The starting design is an antibody Fv that sits across helices, strands and loops of a heme NO-binding domain-containing protein from Legionella. The structures and changes in binding described here are all predicted, not measured.

Target: MKGIIFNEFLNFVEKSESYTLVDQIIMDSHLKSNGAYTSIGTYAPEELFQLVKALAMKNGKPTSMILQEYGEYLFEVFAKKYPQFFREKKSVFQFLEALETHIHFGVKKLYDHTELPHFECQYHSQKQMEMIYTSSRPLADFAEGLIRGCIKYHKENMTIVRENLPAKTGFKVRFVLTKGDPDE

Starting design: VH: QVQLVQSGAEVKKPGSSVKVSCKASGGSFSDSVISWVRQAPGQGLEYLGYILPIEDGPRYNQKFKGRVTITADKSTSTAYMELSSLRSEDTAVYYCARGDYSNGEIIPMEYWGQGTMVTVSS VL: DVVMTQSPLSLPVTLGQPASISCRSSQSLLSIDGSSKLYWFQQRPGQSPRRLIYKGSTRDSGVPDRFSGSGSGTDFTLKISRVEAEDVGVYYCMQFQNGKATFGQGTKLEIK

This is the structural model for those sequences.
Amino acid sequence: MKGIIFNEFLNFVEKSESYTLVDQIIMDSHLKSNGAYTSIGTYAPEELFQLVKALAMKNGKPTSMILQEYGEYLFEVFAKKYPQFFREKKSVFQFLEALETHIHFGVKKLYDHTELPHFECQYHSQKQMEMIYTSSRPLADFAEGLIRGCIKYHKENMTIVRENLPAKTGFKVRFVLTKGDPDE
Amino acid sequence: QVQLVQSGAEVKKPGSSVKVSCKASGGSFSDSVISWVRQAPGQGLEYLGYILPIEDGPRYNQKFKGRVTITADKSTSTAYMELSSLRSEDTAVYYCARGDYSNGEIIPMEYWGQGTMVTVSS
Amino acid sequence: DVVMTQSPLSLPVTLGQPASISCRSSQSLLSIDGSSKLYWFQQRPGQSPRRLIYKGSTRDSGVPDRFSGSGSGTDFTLKISRVEAEDVGVYYCMQFQNGKATFGQGTKLEIK
Repeated sequence: MKGIIFNEFLNFVEKSESYTLVDQIIMDSHLKSNGAYTSIGTYAPEELFQLVKALAMKNGKPTSMILQEYGEYLFEVFAKKYPQFFREKKSVFQFLEALETHIHFGVKKLYDHTELPHFECQYHSQKQMEMIYTSSRPLADFAEGLIRGCIKYHKENMTIVRENLPAKTGFKVRFVLTKGDPDE
Repeated sequence: QVQLVQSGAEVKKPGSSVKVSCKASGGSFSDSVISWVRQAPGQGLEYLGYILPIEDGPRYNQKFKGRVTITADKSTSTAYMELSSLRSEDTAVYYCARGDYSNGEIIPMEYWGQGTMVTVSS
Repeated sequence: DVVMTQSPLSLPVTLGQPASISCRSSQSLLSIDGSSKLYWFQQRPGQSPRRLIYKGSTRDSGVPDRFSGSGSGTDFTLKISRVEAEDVGVYYCMQFQNGKATFGQGTKLEIK
């Protein structure tokens, strides 16, 4: 997992909570990195879960909620950092479908090549898309947060239904995204 | 006018490797998708994979797991396909094909190379 | 993995008569714009394949209007309104989505 993910998590905690809480969760997590990450460095994904658990102990939020909120935050960070890539996609569905096509661009910012998640999209209709997420890591809450960030970025009225699927190894999750009607 | 010119025919022994080139001219190589397709004698078309030269990221048919490597060189507008651990079943004509990549959409295989015959025999 | 099934596999046709080729996908090929991620190719004897139809129904430049593609979802058809001698060859449907392509088995069109 690339160091930018960890650094942005600490930035997320500072902005949503406080700098004092950032120091406390680093000390409480007993990290091998000691909280010192380079953006291009590679670190164990377990350190992210350790930081999330430490935050959950401090603020009382479930780890699933923290991961979803962080995913939503991180999408916004990347949209600001790489505006050309994000502006070319006109809708949530177009963006999510393009992730599989552009897997090296999007995924190189988050993972090394040996831990790549897999995404497959299928339209049920022009208003409903299914996305199958497959990964060696239990990051479905983080993936959902990224999807919710995408929905917010495109300002679409959309619902997500999530279902865990059977997998021999790793994790497999179905997301079904449905366009809602505009408010009257 | 878009043209795709492939390297010449090759005869290979089982267990060796072959690398086929595909030089594109006309149009924008960086805004393209280069696909590789093969056809065994008397058989149908079989997809090997593709590359988006702008992303330098290949995609492979899982059937060829670990045996196929697809690369692109933007400076020469040339794509390459290498198939390793060759078997007699790999005897086929190998095609490159060019499509368009725009707005996150791939429209594949508009223009086709002349094909490269690869014969694997002992 | 998406499976593409063509029928018939062999299609003898009288010159000047219509021809119809079916293609079925194991998964929906619907795209966001209402088109299909479905492509048709012609391969004349001894030649490289040529794309005829893209996005389910759009003819490529230089393709005669006697060729038409139709269908949506999982069921697609290529029609030739009046078969000409130059139409002899093998026709393939192909799906392309999620970074993968799958060809149908091919339909060999012959003049009776």

Numbering runs sequentially along each chain, without an antibody numbering scheme. VH covers the region around the target's H102. In CDR-H2, E55 packs against that histidine and hydrogen bonds to it, while R59 bonds to target H104 and the backbone of target E100. In CDR-H3, Y101 also bonds to H102, and I106 rests on target T101.

VL covers the strands and a neighboring helix. In CDR-L1, L30 lies against target Y123 and S125, I32 meets target F93, Y123 and Q126, and K37 forms a salt bridge with target E97. In CDR-L3, N98 bonds to the backbone of target C121, and K100 pairs with target E120.

## Variant 1: VL G34D

Incorporating VL G34D is predicted to leave affinity about the same. The CDR-L1 glycine only grazes target Q126, and aspartate does no more, so the new charge seems to find no useful partner. Elsewhere, VH R59 gains packing against target E100. The mutation is not kept.

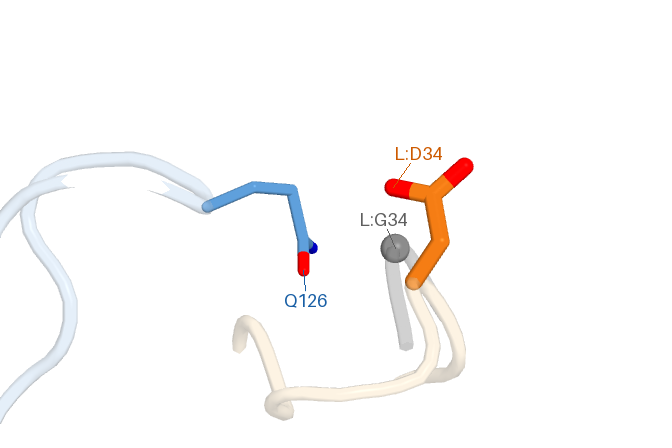
VL G34D beside target Q126, with the old side chain in gray, the new one in orange and target residues in blue. These views use one predicted model apiece and draw its polar contacts as dashes; a bond that most other predictions lack is treated as absent in the text.

## Variant 2: VH Y101L

Grafting VH Y101L onto the starting design loosens its predicted grip on the target. Tyrosine hydrogen bonds to target H102, which a leucine side chain cannot do. Losing that polar contact is a plausible cause, although the leucine cannot be placed with confidence. Tyrosine stays.

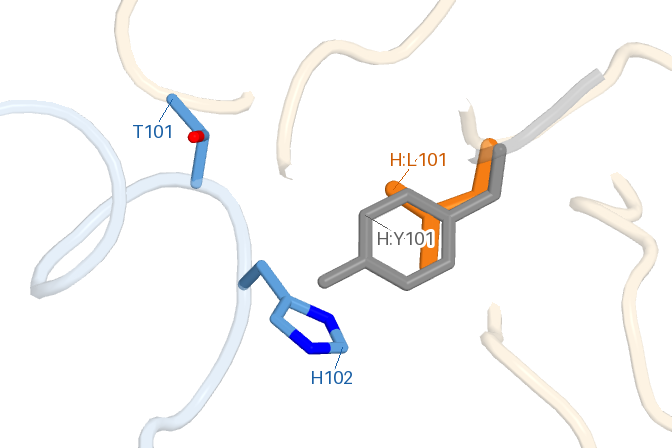
VH Y101L with target T101 and H102.

## Variant 3: VH E55H

In a word, the prediction for VH E55H is worse. Glutamate packs against target H102 and hydrogen bonds to it, a natural pairing of carboxylate and imidazole. Histidine is shorter and lacks the negative charge, so it may be a poorer partner, but its position is uncertain. Glutamate stays.

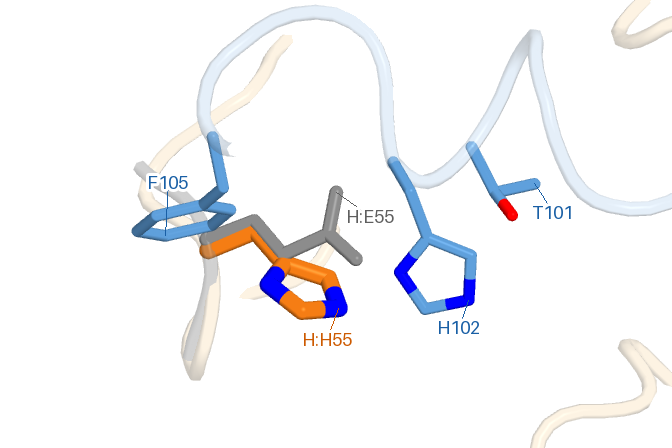
VH E55H with target T101, H102 and F105.

## Variant 4: VH P58H

Introducing VH P58H is expected to reduce affinity. The proline makes no steady contact with the target and the histidine has no reliable placement, so contacts do not explain the result. Proline restricts the backbone and may help shape CDR-H2 for VH E55 and R59. It is retained.

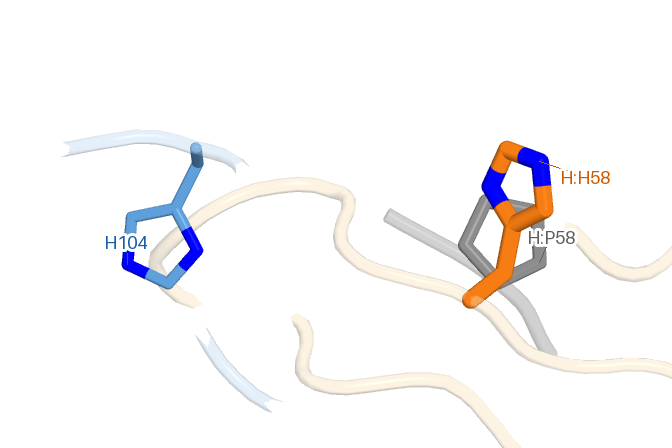
VH P58H with target H104.

## Variant 5: VL D33S

Putting VL D33S into the starting design weakens its modelled hold on the target. This CDR-L1 aspartate only brushes target Q126, and where the serine would sit is unclear. Aspartate might support the loop's shape, but the contacts give no clear reason. The starting design remains the best design so far.

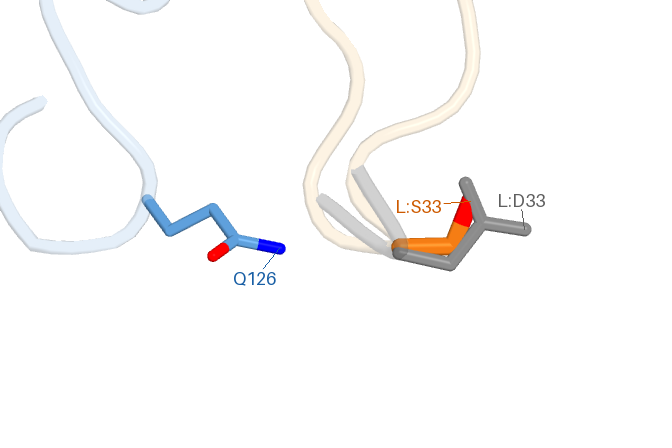
VL D33S with target Q126.

## Variant 6: VH G57Y

The one-word forecast for VH G57Y is better. Neither glycine nor tyrosine touches the target consistently in this comparison, so no direct contact accounts for the gain. One possibility is that replacing a flexible glycine steadies CDR-H2. The mutation is carried forward in the new best design so far.

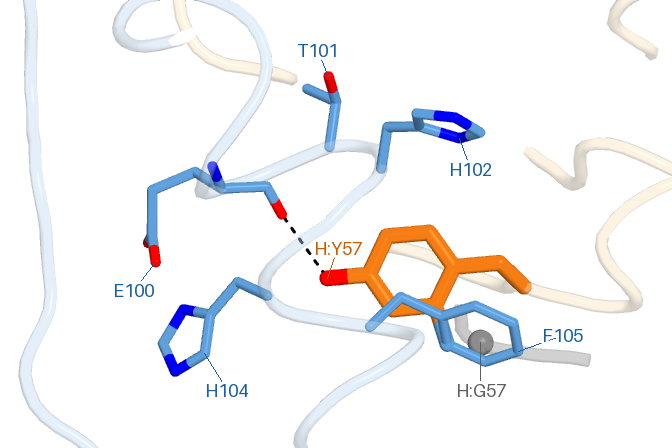
VH G57Y with target E100, T101, H102, H104 and F105.

## Variant 7: VL N98M

Incorporating VL N98M is predicted to reduce affinity sharply. Asparagine packs against target E120 and C121 and hydrogen bonds to the C121 backbone. A short amide suits the exposed backbone of a strand, whereas methionine is longer and has no comparable bonding group. That probably explains the loss, though the methionine has no dependable pose. Asparagine stays.

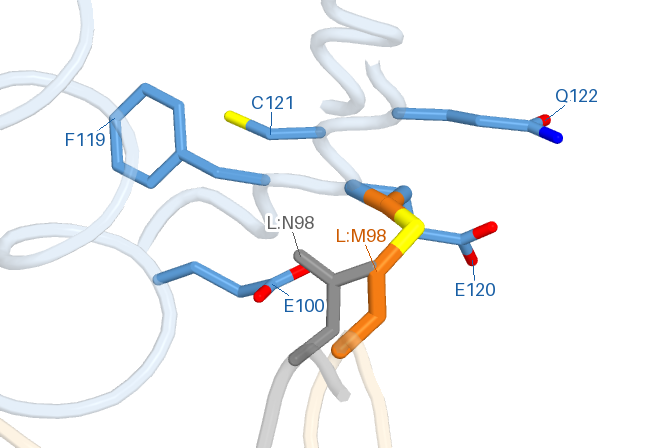
VL N98M with target E100 and F119 through Q122.

## Variant 8: VL L30Y

Grafting VL L30Y onto the best design so far loosens its computed grip. Leucine fits against target Y123 and S125. The larger, stiffer tyrosine may not fit the same space, but its placement is too uncertain to confirm crowding. Leucine is kept.

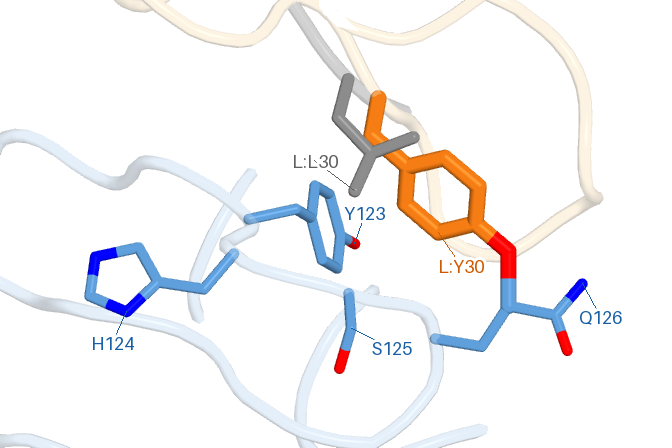
VL L30Y with target Y123, H124, S125 and Q126.

## Variant 9: VL I32W

Summed up in a word, predicted binding with VL I32W is better. In the best design so far, isoleucine packs against target Y123, and its backbone bonds to target Q126. Tryptophan gives up that bond but keeps Y123 and also reaches target Q94, suggesting that its broad ring spans the gap between strand and helix. Meanwhile, VH E55 trades its hydrogen bond to target H102 for one from its own backbone to target K108. VL I32W is carried forward with VH G57Y.

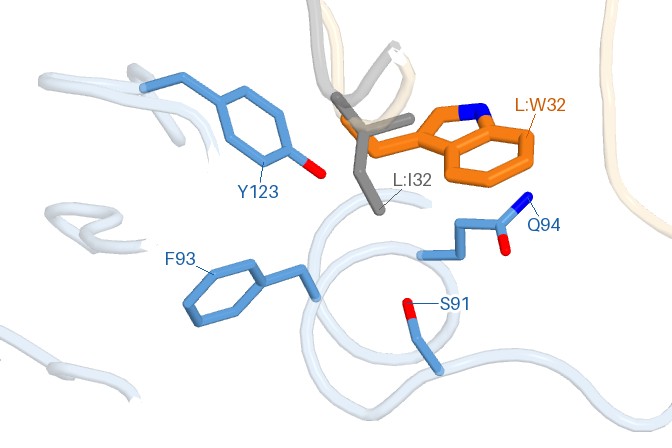
VL I32W with target S91, F93, Q94 and Y123.

## Variant 10: VH Y57L

Introducing VH Y57L is expected to lower affinity. With VL W32 in place, the tyrosine now packs against target I103, H113 and L116. Leucine touches target H104 and K108 instead. The aromatic ring appears to reach a more hydrophobic patch that leucine misses, and tyrosine stays.

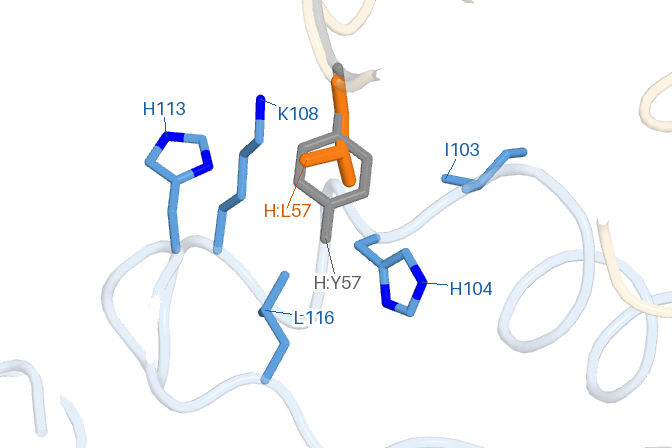
VH Y57L with target I103, H104, K108, H113 and L116.

## Variant 11: VL G34E

Adding VL G34E to the best design so far weakens its predicted hold. Glycine hardly reaches target Q126, while glutamate packs against it and forms a hydrogen bond. An added contact is evidently no guarantee of improvement. Restraining and partly desolvating a long, charged side chain may cost more than the bond returns, a cost that the barely engaged aspartate could have escaped. Glycine stays.

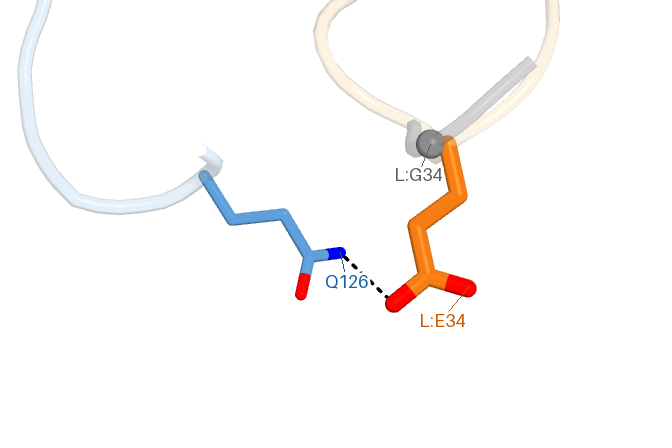
VL G34E with target Q126.

## Variant 12: VL G99T

In brief, the prediction for VL G99T is far better. This CDR-L3 glycine only skims target E100 and T101, whereas threonine packs against E100. Its small, branched side chain plausibly fills a gap and stiffens the loop.

Contacts shift in VH too, and may contribute. VH E55 gains a hydrogen bond to the backbone of target H104, and VH N103 packs against target E88 and bonds to its backbone. In exchange, VH Y50 loses its bond to the target T101 backbone, VH L52 its packing on target H102, and VH E55 its bond to target K108. The mutation is carried forward.

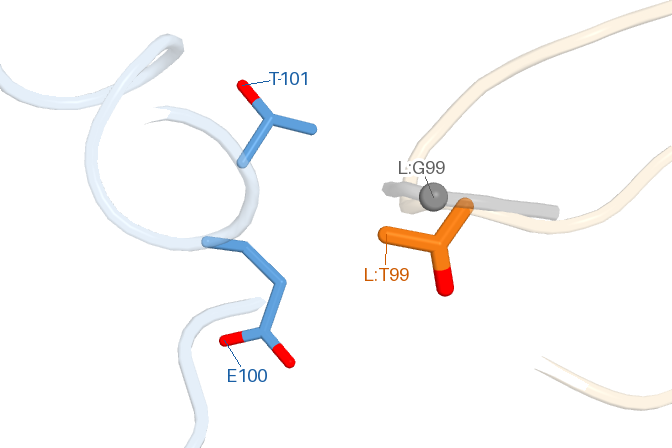
VL G99T with target E100 and T101.

## Variant 13: VL N98R

Incorporating VL N98R is predicted to reduce affinity. Arginine still packs against target E120, but bonds to target Q122 in place of the C121 backbone. The salt bridges from VL K100 to target E120 and from VH R59 to target E100 disappear, as does the packing of VH E55 on target H102. New packing of VL W32 on target E97 and Y123 does not compensate. As with methionine, a long side chain seems a poor substitute for the short amide, and asparagine stays.

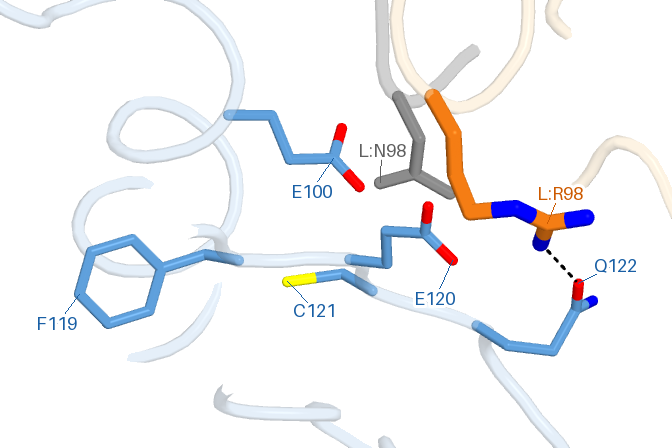
VL N98R with target E100 and F119 through Q122.

## Variant 14: VH Y101D

Grafting VH Y101D onto the best design so far leaves its modelled grip essentially unchanged. Tyrosine here bonds to the backbone of target T101, while aspartate bonds to target H102 and packs against it. VH Y50 and L52 recover their lost contacts, and VH E55 leaves target H104 for a bond to the target I103 backbone. These exchanges appear to cancel. Taken with the leucine variant, this suggests that hydrogen bonding matters more here than the ring. The mutation is not kept.

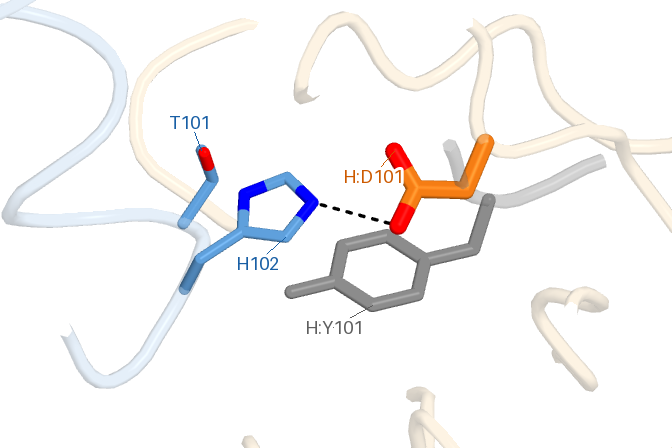
VH Y101D with target T101 and H102.

## The resulting design

The best design overall carries VH G57Y and VL I32W/G99T. It is predicted to bind far better than the starting design, and its interface is modelled with confidence.

Final design: VH: QVQLVQSGAEVKKPGSSVKVSCKASGGSFSDSVISWVRQAPGQGLEYLGYILPIEDYPRYNQKFKGRVTITADKSTSTAYMELSSLRSEDTAVYYCARGDYSNGEIIPMEYWGQGTMVTVSS VL: DVVMTQSPLSLPVTLGQPASISCRSSQSLLSWDGSSKLYWFQQRPGQSPRRLIYKGSTRDSGVPDRFSGSGSGTDFTLKISRVEAEDVGVYYCMQFQNTKATFGQGTKLEIK

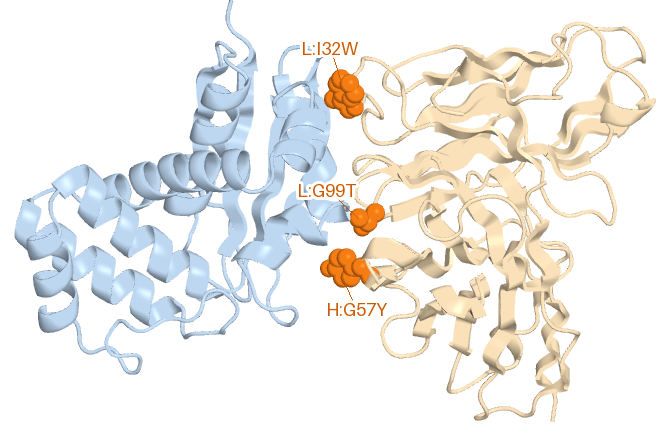
The whole final complex, with the target in pale blue, the binder in pale orange and the side chains from VH G57Y and VL I32W/G99T as orange spheres.

In VL, the predictions favor tryptophan at 32 against the helix bearing target F93 and Q94, leucine at 30 against target Y123 and S125, asparagine at 98 for the target C121 backbone, and threonine at 99 against target E100. In VH, they favor glutamate at 55 beside target H102 and H104, tyrosine at 57 near target I103, and a side chain able to hydrogen bond at 101. VL K37, VH R59 and VL K100 pair with target E97, E100 and E120 respectively, although no variant tests these positive charges directly.

The predictions disfavor long side chains at VL 98, tyrosine at VL 30, glutamate at VL 34, histidine at VH 55 and leucine at VH 57 or 101. They also favor keeping VH P58 and VL D33, even though these make little or no contact with the target.